The starting design is a 93-residue minibinder that lays its first and third helices against the target, a VOC family protein from Oligoflexus. All structures and outcomes here come from computed predictions, not from measurements.

Target sequence: MGTNIKVQTCLWFDSGAEAAAEFYAGLIKNSKVTETIMRDGKPLTVTVNLAGHEVMLLNGGPHFKLTEAASIMAICDDNADADRLYKAFIKNGGTESQCGWLKDRWNVSWQIVPAAFMKMASDKNPEKVARMMEAMMSMKQLDIVKLQKAFDGK

Starting binder: SPKRKLNEKEKKEEVKRIITLIKLLLKALRRFLKKQGVPDEEVEKVIAELKKEWVDMLEDQVKRGQPDSKEASMFMLQTLIGAIIPELKKLKQ

Folding the sequences together gives this model.
Amino acid sequence: MGTNIKVQTCLWFDSGAEAAAEFYAGLIKNSKVTETIMRDGKPLTVTVNLAGHEVMLLNGGPHFKLTEAASIMAICDDNADADRLYKAFIKNGGTESQCGWLKDRWNVSWQIVPAAFMKMASDKNPEKVARMMEAMMSMKQLDIVKLQKAFDGK
Amino acid sequence: SPKRKLNEKEKKEEVKRIITLIKLLLKALRRFLKKQGVPDEEVEKVIAELKKEWVDMLEDQVKRGQPDSKEASMFMLQTLIGAIIPELKKLKQ
């Protein structure tokens, strides 16, 4: 039996890690808060399983700030889920960026990506891919219907 | 089971496809930047910088015998796509 290694992503929060974990777990299917560690009667860390991915949210204070250099990519097989997730983040204090990117109200960067976009981006025909990518350049939320239409040449 | 390795003909075809995609993406980005009102001089500077980065990456990969699989080819495509996003974010701030 070899040595066991457990790997988690830890994200530095100013505050509000518990509220963020509850928001993510309520929003993303097959997700739940798995652990809360308290210090001085307040949540210090909150661990959430996001569709099988373990993320620890650390209430570390204003010492570090999250940047777009790290992001959580939600790849959605169901296009309705992609739309629901994106709009929920924006409605709840998130800020739009470009091409499916957003920052949520806790400054965590997300990419909300329909799986169909990933499939089209891998197509062997470079002209189809380029048309789709050109359509994407003007988008905040990824509109899979418009991306598919551009890909198909319509 | 592991994915099949590309033979030399297949590697050349993938390289041609990537070259074609680079050209088309730079063209599309140029059109987009101009439509956004970016001055022509700045547009050409961005295009030249990305072109150099992408061509240098491709030349380096070819020297290393890449892409030798479909997975390696997809990695190169993701690199091209990923390089566009930061340029778009700079414009929309």

On binder helix 1, Leu21, Leu24, Leu25, Leu29 and Phe32 follow a helical stretch of the target from Pro126 to Ser138, while Arg31 forms a salt bridge with target Glu134. On helix 3, Met74 meets target Ser122, Ile81 meets Met133, and Ile85 rests against Cys99 and Trp101. This design is the first baseline, meaning the best design so far, from which each new one is made.

L21I/K89L is predicted to diminish binding. Isoleucine at binder position 21 keeps target Pro126 and Val129 but loses Ala130. Leu89 gains contact with target Gln98 and Trp101, yet removes a positive charge near Glu68. Either swap could be responsible.

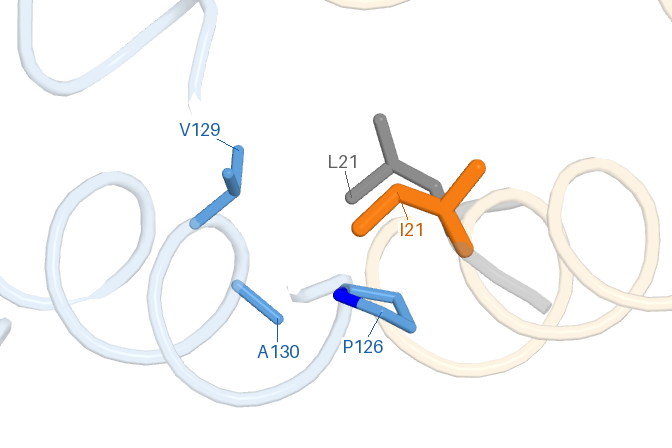
L21I beside target Pro126, Val129 and Ala130, with the old side chain gray, the new one orange and target residues blue. The close-ups each come from a single predicted structure, whose polar contacts are dashed; the text goes by what most predictions agree on, which may be fewer bonds.

F32R/K70H scores below the baseline. Arg32 stays against target Met137 and Ser138 and adds a hydrogen bond to the Met137 backbone, while His70 relieves a close approach of like charges at target Lys124. Both changes look helpful, so the contacts do not explain the decline.

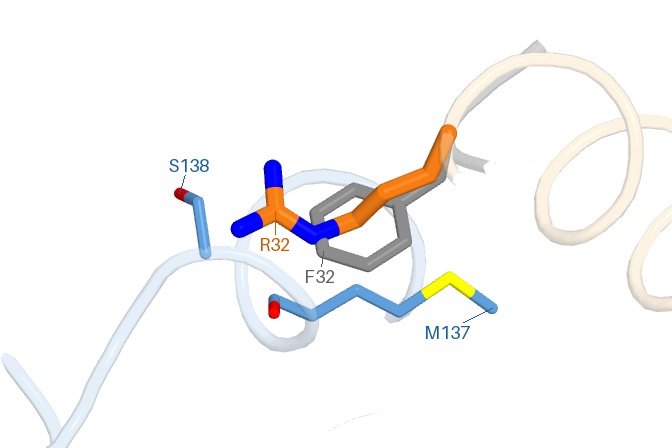
F32R beside target Met137 and Ser138.

With F32M/L77Q, predicted binding is essentially unchanged. Gln77 forms a hydrogen bond to the backbone of target Ala121, which leucine only grazes. However, Met32 loses target Ser138, and binder Arg17 loses its bond to the backbone of target Asp123. The gains and losses may cancel.

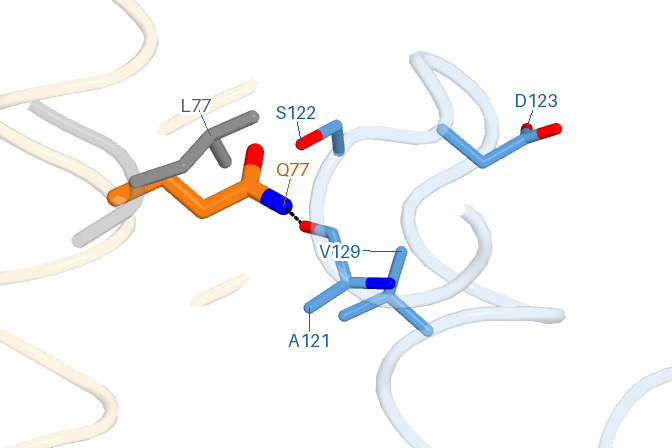
L77Q among target Ala121, Ser122, Asp123 and Val129.

K89R scores about level with the baseline. Where the binder's lysine makes only marginal contact, arginine forms a salt bridge with target Glu68 and a hydrogen bond to Ser97. Polar groups must shed water to pair up, which may offset the benefit.

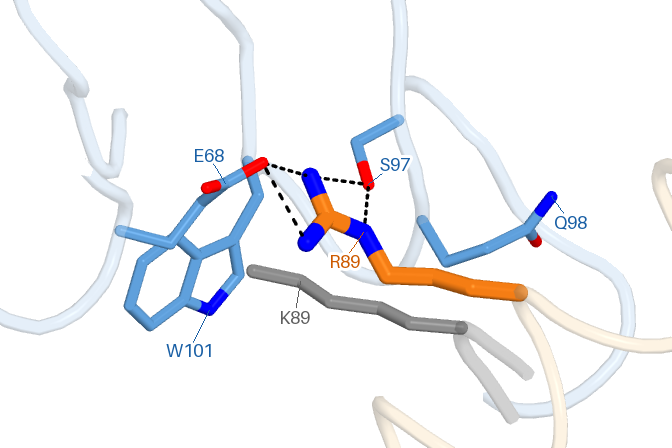
K89R with target Glu68, Ser97, Gln98 and Trp101.

I81T is predicted to boost binding. The smaller, more polar threonine contacts target Cys99, whereas isoleucine lies against Met133. Around target Lys124, binder Glu14 gains a salt bridge, and Arg17 replaces Lys70 as the nearby like charge. The benefit may therefore come from how the whole interface settles. I81T is carried forward in the new baseline.

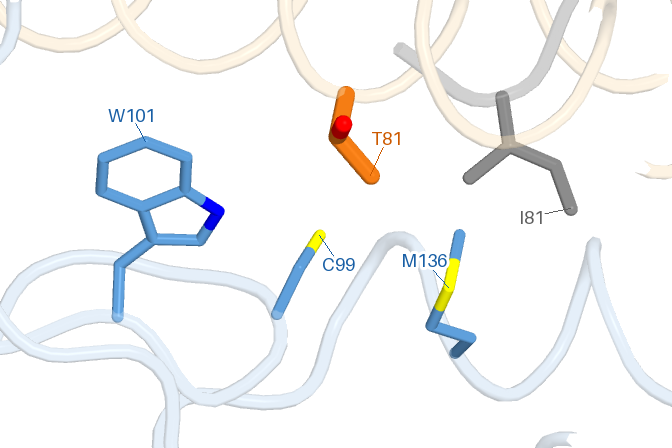
I81T near target Cys99, Trp101 and Met136, with the old binder laid onto the new pose.

L21V/K89Y is predicted to bind far worse. The shorter Val21 retains target Pro126 but no longer reaches Val129 or Ala130. Tyr89 forms a hydrogen bond to target Ser97 but gives up the salt bridge to Glu68 that binder Lys89 makes in this baseline. The binder also shifts, and its Glu14 salt bridge breaks. Lost nonpolar contact and lost charge pairing probably both contribute.

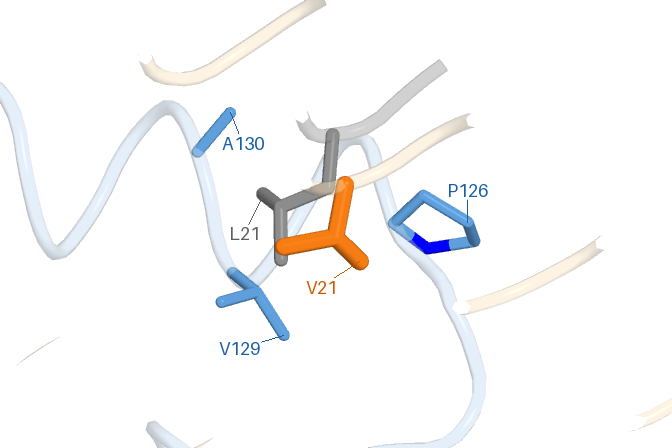
L21V beside target Pro126, Val129 and Ala130.

Predicted binding is reduced with L24Y/K70E. Tyr24 keeps the leucine's partners, adds target Pro126 and forms a hydrogen bond to Glu127. On helix 3, however, Glu70 nearly lets go of target Ser122, and binder Met74 and Leu80 lose target Ala121 and Met133, respectively. Loosening that helix may outweigh the gains.

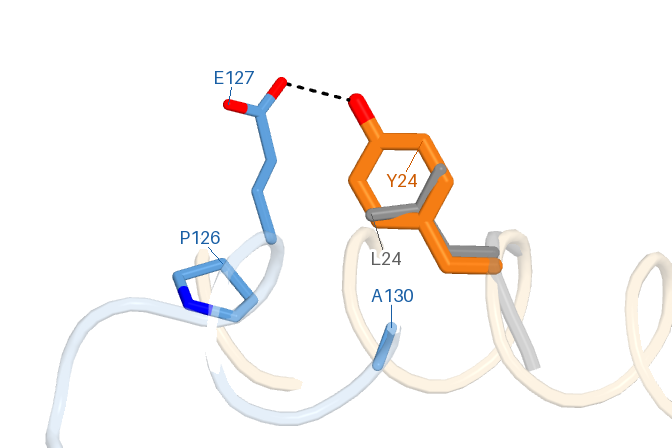
L24Y with target Pro126, Glu127 and Ala130.

I85G is predicted to bind worse. Removing the side chain leaves binder position 85 scarcely in contact with target Trp101. The binder moves, and its Glu14 loses the salt bridge to target Lys124. This single swap suggests that covering the tryptophan matters, although glycine may also destabilize the helix.

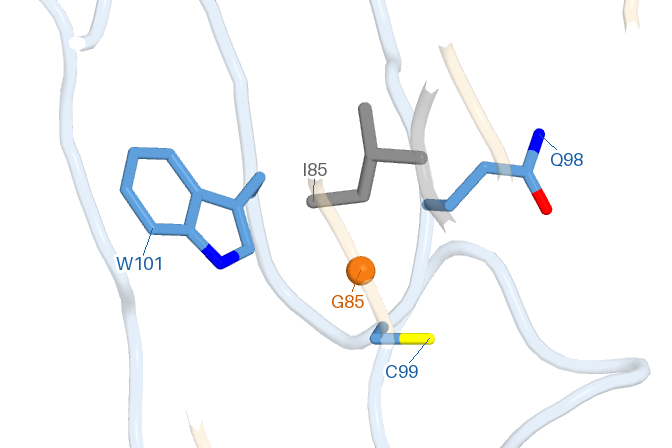
I85G near target Gln98, Cys99 and Trp101, with the old binder laid onto the new pose.

A28V/L80Q scores far below the baseline. Val28 keeps target Glu134 and adds Met137, but Gln80 finds no stable partner where leucine lies against target Met133 and Met137. The binder repositions, and its Leu21 and Leu25 both lose target Ala130. A polar amide facing methionines is a plausible cause, though the two swaps are not tested separately.

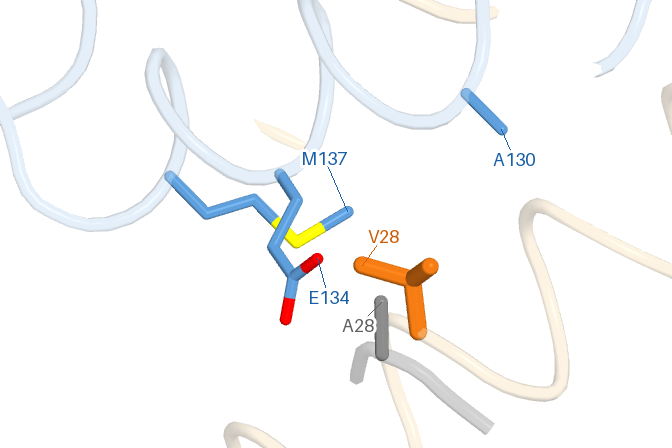
A28V beside target Ala130, Glu134 and Met137.

Predicted binding is improved with M74L/L77W. In the baseline, binder Leu77 touches target Phe117, Met133 and Met136. Tryptophan keeps these and extends to target Met73, Val113 and Met118, while Leu74 largely gives up the methionine's contacts with Met118 and Ala121. The broad indole ring suits this hydrophobic patch and may explain the gain, but its effect is not isolated. Both swaps join I81T in the baseline.

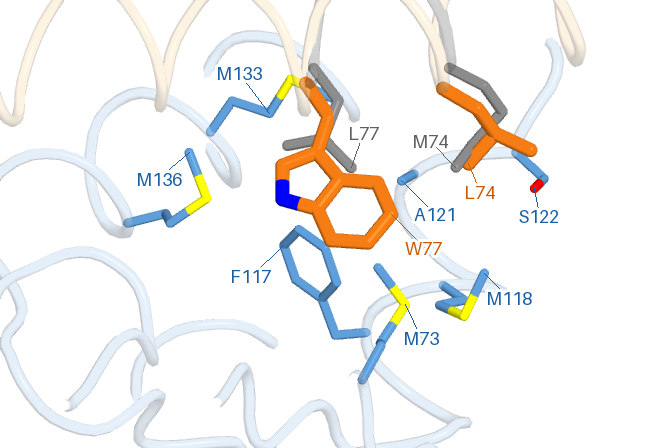
M74L/L77W among target Met73, Phe117, Met118, Ala121, Met133 and Met136.

F32H/L74F leaves predicted binding about the same. His32 preserves the contacts with target Met137 and Ser138 and adds a hydrogen bond to the Met137 backbone. Phe74 settles against target Met118, Ala121 and Ser122, which leucine only brushes. Extra contact evidently does not guarantee a better prediction.

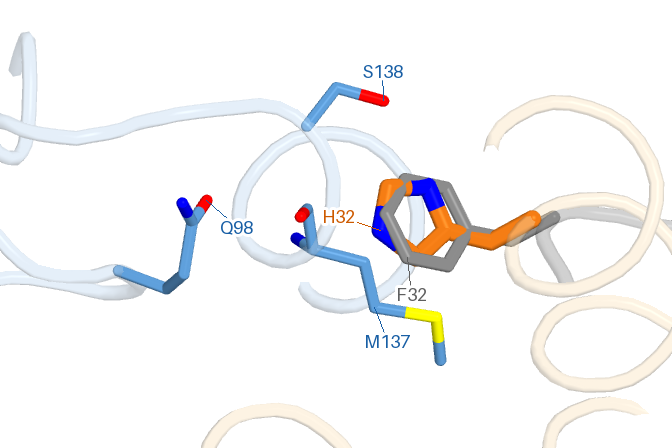
F32H with target Gln98, Met137 and Ser138.

L25V makes no clear difference to predicted binding. Valine still reaches target Ala130 and Met133, and binder Leu80 takes over a contact with that methionine from Trp77. This position seems to tolerate a smaller nonpolar side chain.

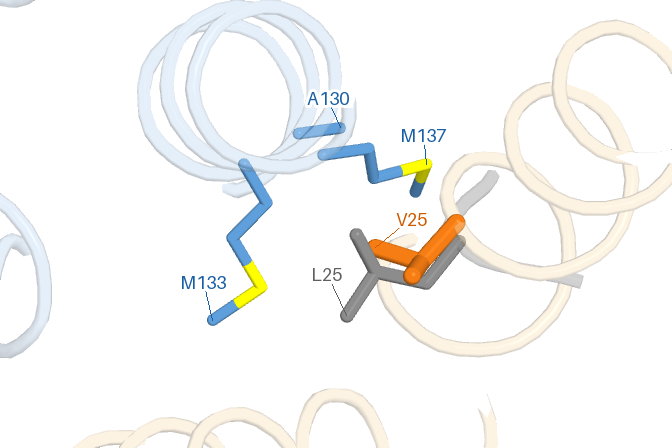
L25V near target Ala130, Met133 and Met137.

R17Q/L80T is predicted to bind about as well as the baseline. Gln17 removes a like charge beside target Lys124 but also loses most of the contact there, possibly an even trade. Thr80 keeps the leucine's contact with target Met137, unlike the earlier glutamine, perhaps helped by its methyl group or by the tryptophan now present.

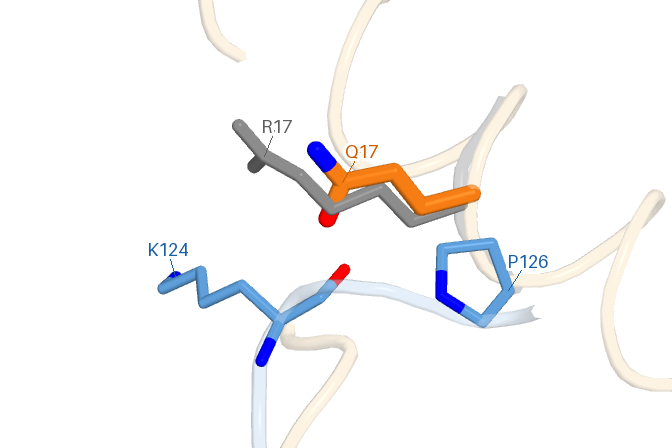
R17Q beside target Lys124 and Pro126.

For Q78M/L80F, predicted binding holds roughly steady. Binder position 78 only skims target Met73 with either side chain. Phe80 keeps target Met137 and adds Met133 and Met136. Aromatic rings generally pair well with methionine, so the contacts leave the lack of gain unexplained.

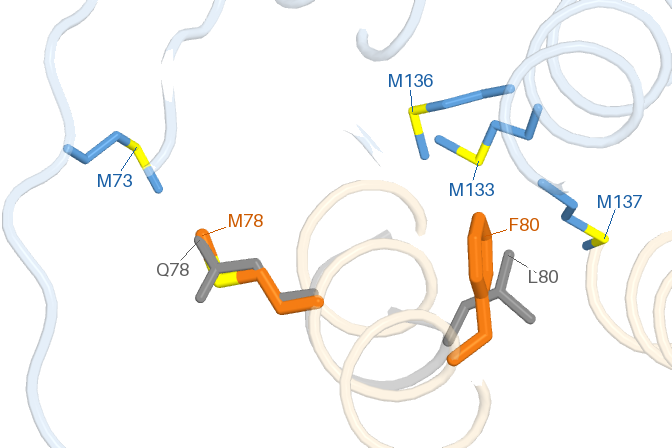
Q78M/L80F with target Met73, Met133, Met136 and Met137.

A28I/L29F scores on a par with the baseline. Ile28 adds target Ala130 and Met137 to the alanine's contact with Glu134, and Phe29 meets Met137 as leucine does. The room for a branched residue at position 28 hints that glutamine is the greater problem in A28V/L80Q, although the baselines differ.

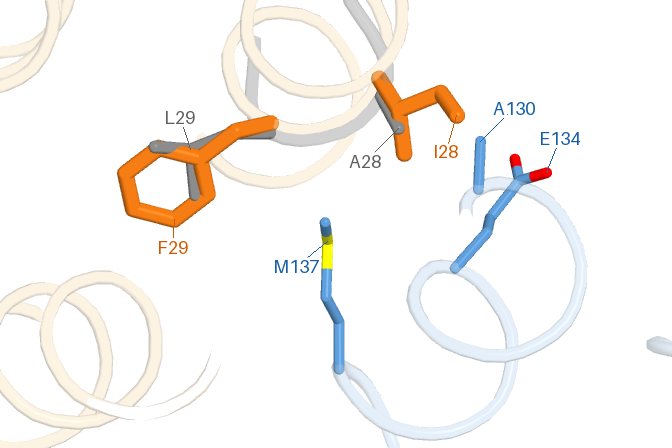
A28I/L29F beside target Ala130, Glu134 and Met137.

The best design overall carries M74L/L77W/I81T. It is predicted to bind far better than the starting design, and its interface is modelled with confidence.

Final binder: SPKRKLNEKEKKEEVKRIITLIKLLLKALRRFLKKQGVPDEEVEKVIAELKKEWVDMLEDQVKRGQPDSKEASLFMWQTLTGAIIPELKKLKQ

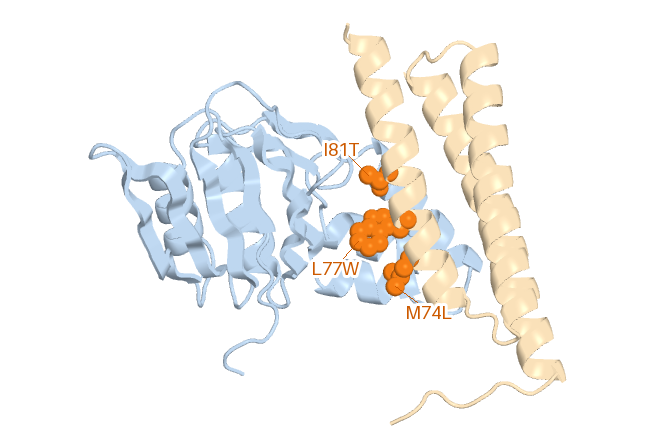
The final complex, with the target pale blue, the binder pale orange and the M74L/L77W/I81T side chains as orange spheres.

Against this target, the predictions favor a mostly nonpolar face with charged partners around it. On binder helix 1, that means leucine at 21 to cover target Pro126, Val129 and Ala130, supported by Leu24, Phe32 and nonpolar residues at 25, 28 and 29, where size seems more flexible. On helix 3, they favor tryptophan at 77 in the hydrophobic patch around target Phe117, introduced together with Leu74. They also favor threonine at 81 near target Cys99, isoleucine at 85 against Trp101, and a side chain at 80 that stays on Met137. Binder Glu14, Arg31 and Lys89 supply salt bridges to target Lys124, Glu134 and Glu68, respectively.

The predictions disfavor glycine at binder position 85. With less certainty, because the swaps come in pairs, they also argue against beta-branched residues at 21, glutamine at 80, an uncharged residue at 89, and the combinations F32R/K70H and L24Y/K70E. Designs that add hydrogen bonds at 32, 77 or 89 show no predicted gain, so preserving the nonpolar fit appears to be the higher priority.